Reshaping a nanobody against an ArsR-type protein

The target is an HTH arsR-type domain-containing protein from Alphaproteobacteria. The site is a largely hydrophobic face formed by several helices, together with part of the C-terminal tail.

Target sequence: MQKLFKALASEPRRRILSYLAAEPLTVGEIADNFEMTLPSISRHLALLKEAGLVREQKRGQYVLYSLAKERLADQLYEFLAPFCPDAQRITDERGRKGGRSKARALN

Starting nanobody (VHH), 123 residues: QVQLVESGGGLVQAGGSLRLSCAASGFTDNAIVMGWYRQAPGKEREFVAAILVIFGMPYYADSVKGRFTISRDNAKNTVYLQMNSLKPEDTAVYYCAVFILDSVEGVVVYVYWGQGTQVTVSS

Folding the sequences together gives this model.
């Protein structure tokens, strides 16, 4: 769970995931949509792979990346479903505006 | 300042439909999930449906799959819940929720709740 939110904390990584949600892409194809170097894109993809959010498939001389939609769905449901039963920890702050409840990724 | 305003609740006969809206404001592009929870009298608040903002990917509780549809209007920053084939057991207060990621002091997810809108399904 902590790896999921750490992976999502970066705007570039969220954008990479949005491109992969449409179709599988190579590193070069991902890089064409960014003003970032291939090493930088590769570092983001490594973090996404470590979080289980992307998969690699070798296609000749290239690696094709795809979104692991089922793993993302499973991780989100694991977070969302138990969060609801712990509603007492996330009490309203008695109607205060600007008040907020913390929902931390795994302590 | 995060603000969530629900609307669209009401009284409807079993088999009927309602569309809930949640107008959201006061956050940047760091919302990761928007969704709906519900709480029936004498029960704990339970998950209904959510949308992963980045992809527009919907997720549903088993009890509402095939009957409810969540969607999002990016231009208005509004989330909708289309509820079809309503049953008396769907009677509850429906709450909009937004999950906001903050990475300033580590990785933290904040939840903001709306005030709720009553849905009552009569048999």

Every verdict on binding here is computed from predicted structures, and neither structures nor outcomes are measured. Residues are numbered sequentially along each chain, without an antibody numbering scheme.

At the start, the binder's CDR2 lies against target helices around Leu17 and Leu72, while CDR1 and CDR3 reach target Phe5 and Leu80. Each mutant is made from the best design so far, the incumbent, and compared with it.

Do threonine in place of Phe55 and alanine in place of Val111 together enhance affinity, reduce it or leave it alone? Phe55, in CDR2, touches target Leu17, Ala21, Leu67 and Leu72; Val111, in CDR3, touches target Phe83 and Ala103. They enhance predicted affinity, and this mutant becomes the incumbent. The pose shifts, Thr55 keeps only target Ala21, and Ala111 retains target Phe83 while forming a backbone hydrogen bond with target Ser101. Smaller side chains may let the binder settle better, though this comparison cannot separate the two.

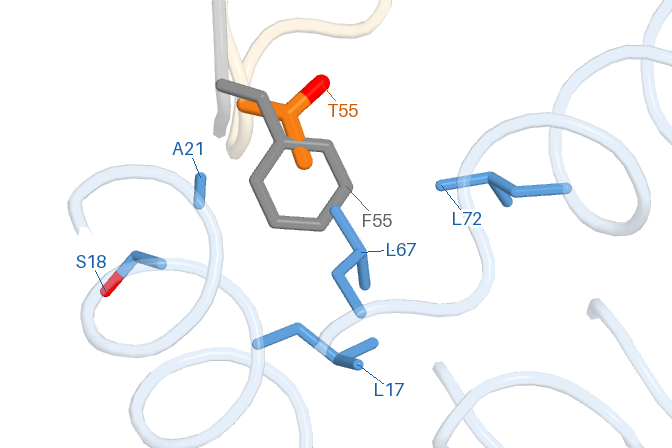
Threonine in place of Phe55 near target Leu17, Ala21, Leu67 and Leu72, with the old side chain gray, the new one orange and target residues blue. Here and below, any dashes link polar atoms that lie close in one sampled model; a bond that most other predictions lack is treated as absent in the text.

Does valine in place of Ala111, which meets target Phe83 and Ser101, make a stronger binder? No, it is predicted to bind about as well, and alanine stays. Valine keeps the Phe83 contact without the backbone bond, which points to Thr55 as the main source of the earlier gain.

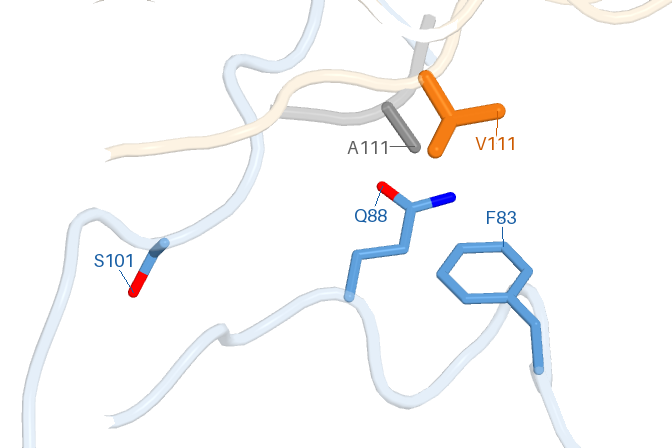
Valine in place of Ala111, near target Phe83 and Ser101.

Gain, loss or no change from tryptophan in place of Leu101, a CDR3 residue resting on target Leu8 and Ala9? A predicted loss. Tryptophan keeps both contacts and reaches target Arg14, but binder Val107 leaves target Phe5. The bulky ring probably disturbs the loop's fit.

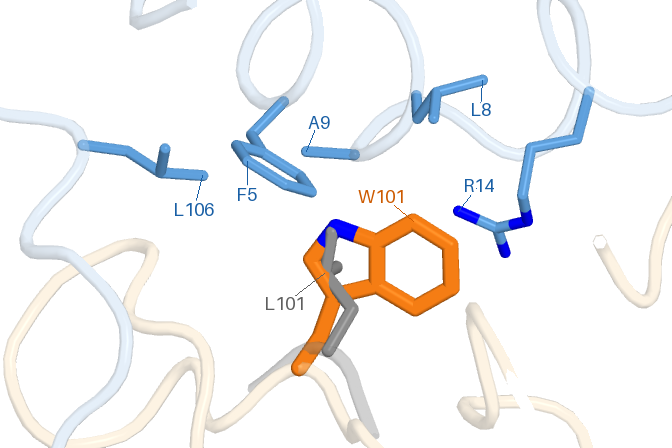
Tryptophan in place of Leu101, near target Leu8, Ala9 and Arg14.

Would a mutant with serine in place of Phe99 bind better or worse? This CDR3 ring sits against target Phe79, Leu80 and Phe83. Far worse; predicted binding drops sharply. Serine only grazes the first two, and binder Ile32 and Phe47 lose contacts, although others appear elsewhere. A small polar group likely leaves this hydrophobic cluster unfilled.

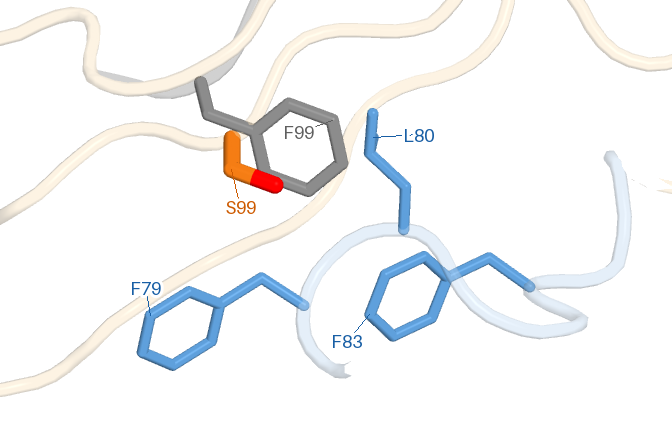
Serine in place of Phe99, near target Phe79, Leu80 and Phe83.

Is isoleucine in place of Val33, a CDR1 residue touching target Leu80, a neutral change? No, it is predicted to be beneficial and is carried forward. Isoleucine holds that contact and adds target Leu76, so its extra carbon seems to fill spare room beside the helix.

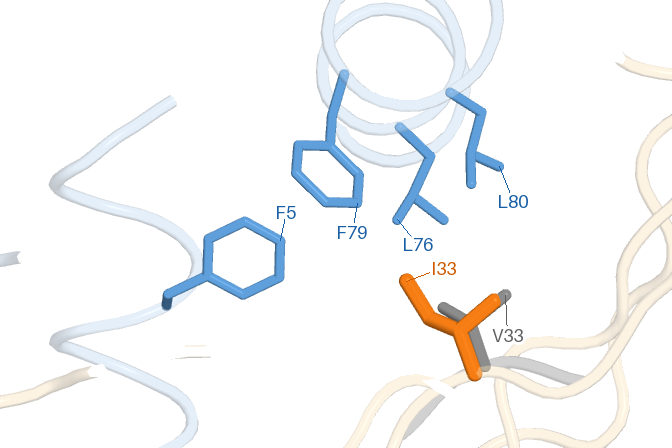
Isoleucine in place of Val33, near target Leu76 and Leu80.

How does threonine in place of Phe99, the ring against target Phe79, Leu80 and Phe83, affect affinity? It greatly reduces predicted affinity. Threonine just brushes target Phe5 and Phe79, while binder Tyr37 and Trp113 lose target Phe83. Like serine, it appears too small and polar to organize the cluster.

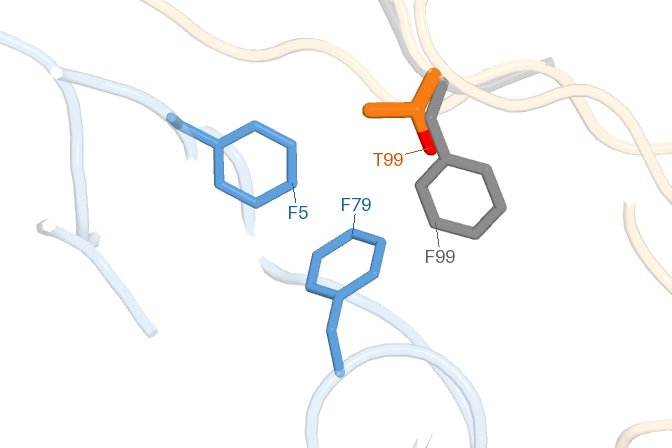
Threonine in place of Phe99, near target Phe5 and Phe79, with the old binder laid onto the new pose.

Is the binder stronger with valine in place of Ile54, which contacts target Arg14 and Leu17 from CDR2? Yes, it is predicted to be stronger and becomes the incumbent. Valine keeps both partners and adds target Ser18. The shorter branch may let the loop sit closer to this helix.

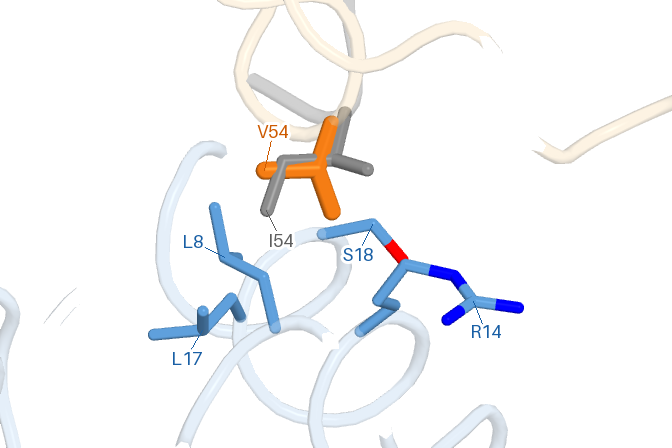
Valine in place of Ile54, near target Arg14, Leu17 and Ser18.

Is there a gain or a loss from asparagine in place of Tyr110 plus leucine in place of Tyr112? Both CDR3 tyrosines lie against target Arg100, with Tyr112 hydrogen bonding to it and Tyr110 also touching target Lys102. No change is predicted, so the incumbent stands. The pose shifts, Asn110 skims target Gln88, Leu112 finds no stable partner, and binder Val107 and Val108 lose tail contacts. These interactions with the tail apparently contribute little.

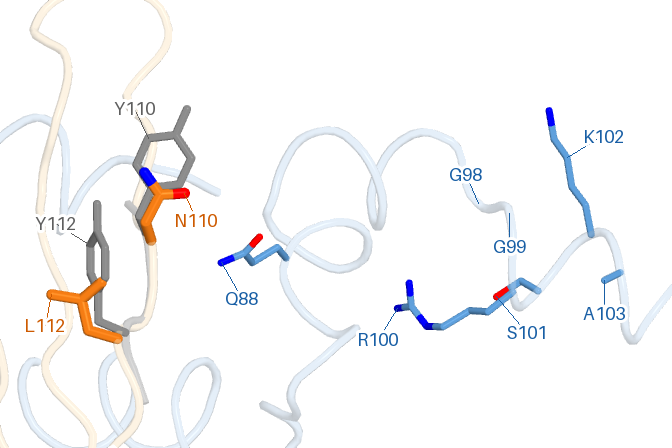
Asparagine in place of Tyr110 and leucine in place of Tyr112, near target Gln88, Arg100 and Lys102.

With glycine in place of Leu101, the partner of target Leu8 and Ala9, does the mutant hold the target more or less tightly than the incumbent? Much less tightly; predicted binding falls a long way. Glycine makes no lasting contact, and new contacts from binder Ile32 and Ile33 do not compensate. Taken with the tryptophan result, this suggests a space suited to a medium-sized hydrophobic side chain.

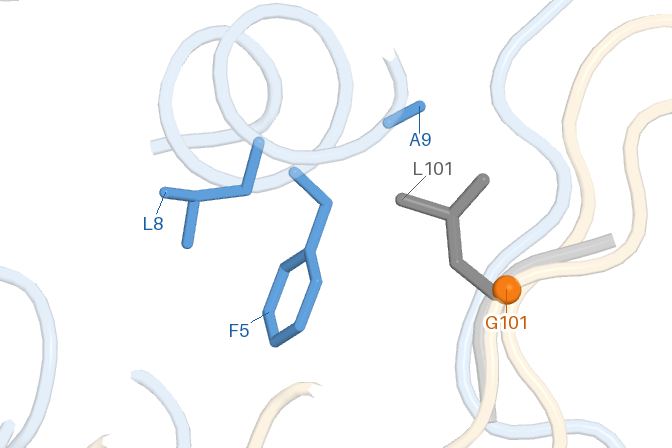
Glycine in place of Leu101, near target Phe5, Leu8 and Ala9.

Is leucine in place of Val108, which meets target Lys102 and Ala105 from CDR3, neutral for binding? Yes, it is predicted to be neutral, and valine stays. Leucine keeps only the lysine contact, while binder Val107 loses target Leu106 and binder Leu101 loses target Leu8. The tail again seems forgiving.

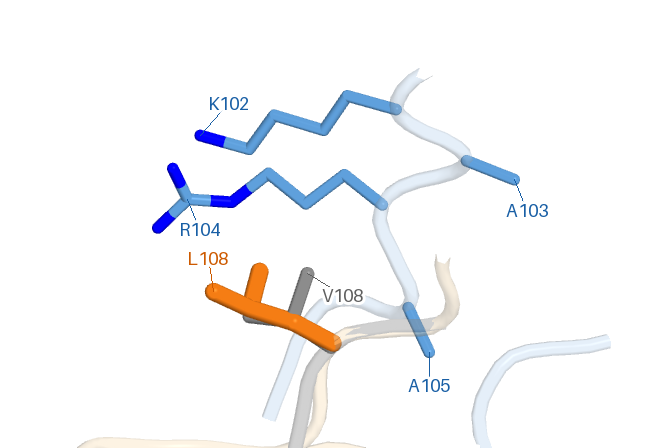
Leucine in place of Val108, near target Lys102 and Ala105.

Is tryptophan in place of Phe99, with asparagine in place of Tyr112, affinity-enhancing, affinity-reducing or neutral? Phe99 contacts target Phe79, Leu80 and Phe83, and Tyr112 bonds to target Arg100. The pair is computed to be neutral and is not kept. Trp99 preserves all three contacts, whereas Asn112 disengages and two backbone bonds to the tail disappear. A large aromatic ring plausibly supplies what serine and threonine cannot.

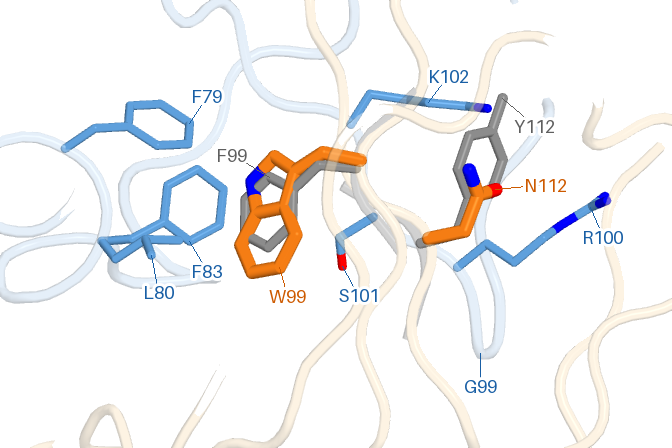
Tryptophan in place of Phe99 and asparagine in place of Tyr112, near target Phe79, Leu80, Phe83 and Arg100.

Do leucine in place of Thr55 and isoleucine in place of Val109 give a stronger binder? Thr55 touches target Ala21; Val109, in CDR3, touches target Phe5 and pairs backbones with target Ala103. No, the mutant is predicted to be far weaker. Leu55 contacts target Leu17 and Leu67 instead, Ile109 adds target Arg104, and binder Leu101 loses target Leu8. Added bulk at either position could be unseating the loops.

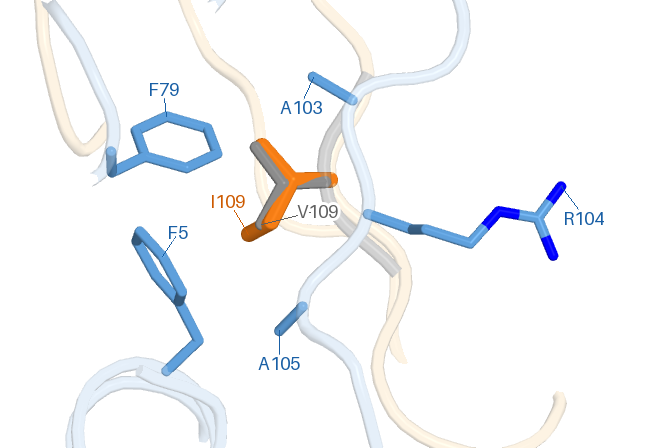
Isoleucine in place of Val109, near target Phe5, Ala103 and Arg104.

Gain, loss or no change from isoleucine in place of Tyr59 and glutamate in place of Tyr112? Tyr59, in CDR2, covers target Ala73 and Leu76, while Tyr112 bonds to target Arg100. No predicted change, and neither is kept. Ile59 meets target Leu76, Tyr77 and Leu80, and Glu112 forms a salt bridge with the arginine. Some tail contacts vanish, so gains and losses may cancel.

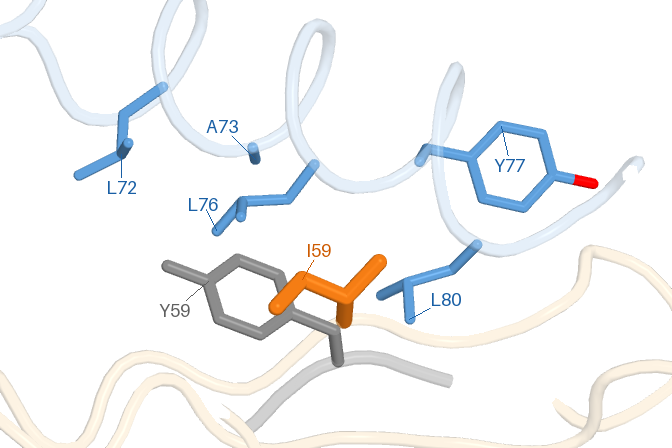
Isoleucine in place of Tyr59, near target Ala73, Leu76, Tyr77 and Leu80.

Would threonine in place of Ser103, a CDR3 residue with no consistent target partner, bind better or worse? Neither; predicted binding is about the same, and serine stays. Threonine reaches target Ala9, but this small contact is probably too peripheral to matter.

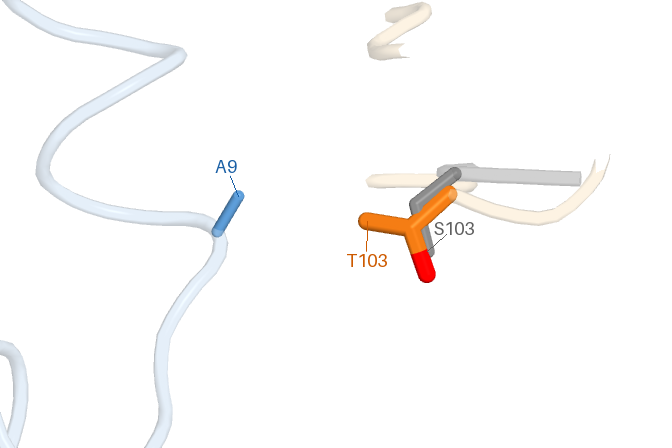
Threonine in place of Ser103, near target Ala9.

Is arginine in place of Tyr59, the ring over target Ala73 and Leu76, a neutral mutation? No, it is predicted to be detrimental. Arginine hydrogen bonds to the backbone of target Ala73 and touches target Tyr77, but gives up target Leu76. Tyrosine and isoleucine both cover that leucine, suggesting that nonpolar contact is worth more here than the new bond.

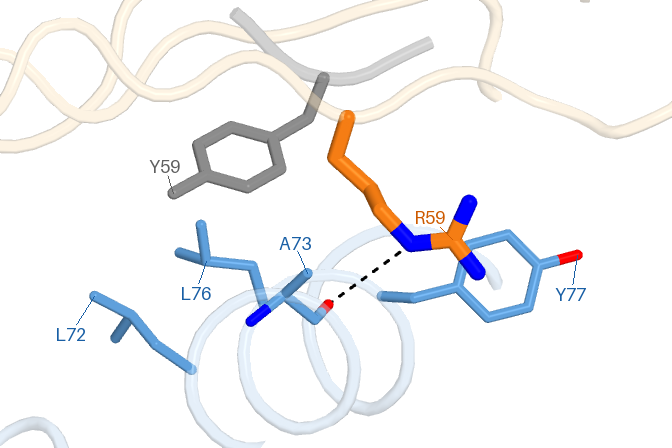
Arginine in place of Tyr59, near target Ala73, Leu76 and Tyr77.

Do methionine in place of Ile33 and aspartate in place of Val107 raise affinity, lower it or neither? Ile33 touches target Leu76, Phe79 and Leu80; Val107, in CDR3, touches target Phe5, Lys6, Ala9 and Leu106. They lower predicted affinity greatly. Met33 keeps the same partners, but Asp107 only brushes target Gln2 and Lys6. A charge on this hydrophobic patch is the likelier cause, although neither mutation is tested alone.

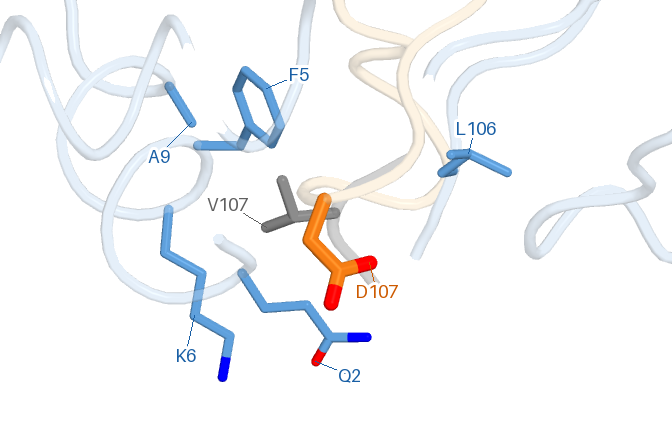
Aspartate in place of Val107, near target Gln2, Phe5, Lys6 and Ala9.

Is the binder stronger with phenylalanine in place of both Thr55 and Tyr110? The threonine meets target Ala21, and the tyrosine meets target Arg100 and Lys102. No, it is predicted to be much weaker. Phe110 keeps its partners, while Phe55 spreads over target Leu17, Ser18, Ala21, Leu67 and Leu72. These contacts do not explain the drop, but the other mutants at position 55 also suggest that bulk there is costly.

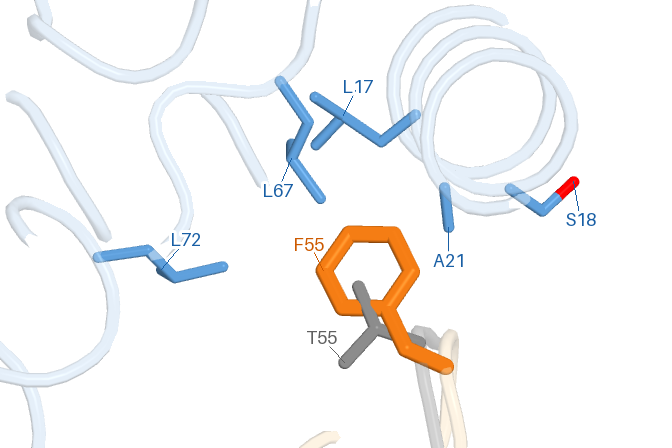
Phenylalanine in place of Thr55, near target Leu17, Ala21, Leu67 and Leu72.

Does binding gain or lose from phenylalanine in place of Tyr59 and threonine in place of Val109? Tyr59 rests on target Ala73 and Leu76, and Val109 on target Phe5 and Ala103. The prediction is a loss. Phe59 keeps both contacts, whereas Thr109 scarcely reaches target Phe5 and loses the backbone bond to target Ala103. Threonine resembles valine in shape, so its polarity may be responsible, though the mutations are not separated.

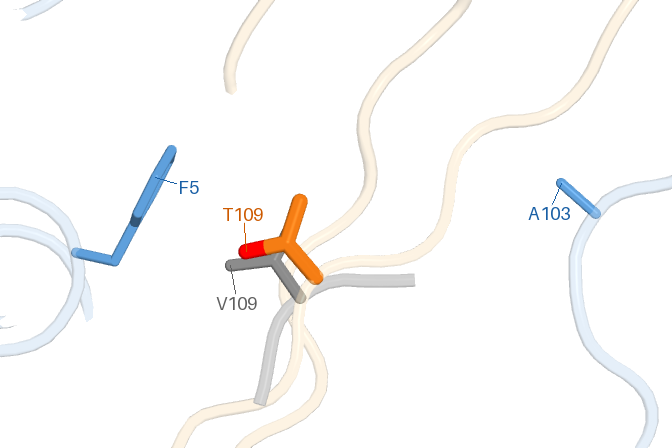
Threonine in place of Val109, near target Phe5 and Ala103.

Does binding improve or drop with methionine in place of Ala50, a CDR2 residue just within reach of target Leu80? Modelled binding drops steeply. Methionine lies against target Leu76 and Leu80, so the contacts alone do not account for this. A long side chain may crowd an already filled space.

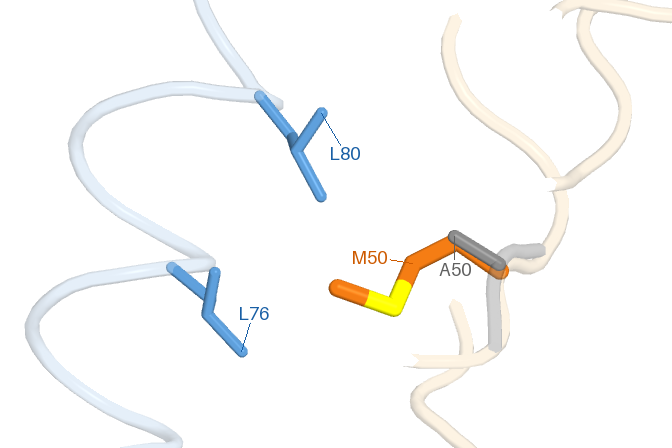
Methionine in place of Ala50, near target Leu76 and Leu80.

The best design overall carries isoleucine in place of Val33, valine in place of Ile54, threonine in place of Phe55 and alanine in place of Val111. It is predicted to bind far better than the starting nanobody, with a confidently modelled interface.

Final sequence: QVQLVESGGGLVQAGGSLRLSCAASGFTDNAIIMGWYRQAPGKEREFVAAILVVTGMPYYADSVKGRFTISRDNAKNTVYLQMNSLKPEDTAVYYCAVFILDSVEGVVVYAYWGQGTQVTVSS

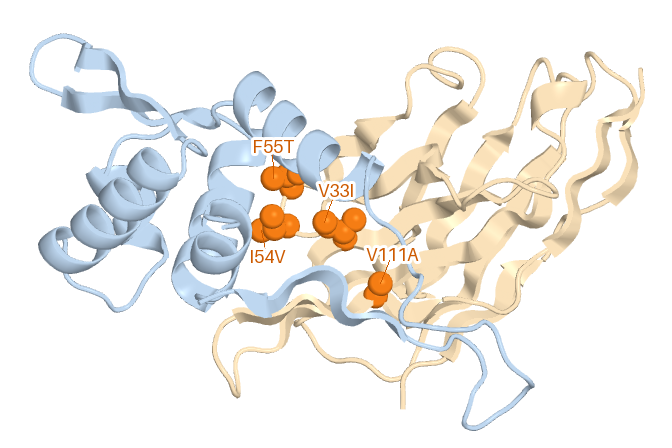
The whole final complex, with the target pale blue, the binder pale orange and side chains that differ from the start as orange spheres.

The predictions favor a binder that covers the target's hydrophobic helices with carefully sized side chains. Binder position 99 wants a large aromatic ring against target Phe79, Leu80 and Phe83, supported by isoleucine at 33. Leucine at 101 and, on less direct evidence, valines at 107 and 109 suit the patch around target Phe5, Leu8 and Ala9. In CDR2, the predictions favor compact residues (alanine at 50, valine at 54 and threonine at 55) and a side chain at 59 that covers target Leu76.

They disfavor small polar residues at 99, glycine or tryptophan at 101, bulk at 50 and probably 55, and probably charge or polarity at 107 and 109. Binder positions 108 and 110 to 112, along the target's tail, appear more tolerant. Extra contacts alone are a poor guide, since predicted binding seems to depend more on how well each side chain fits the helical face.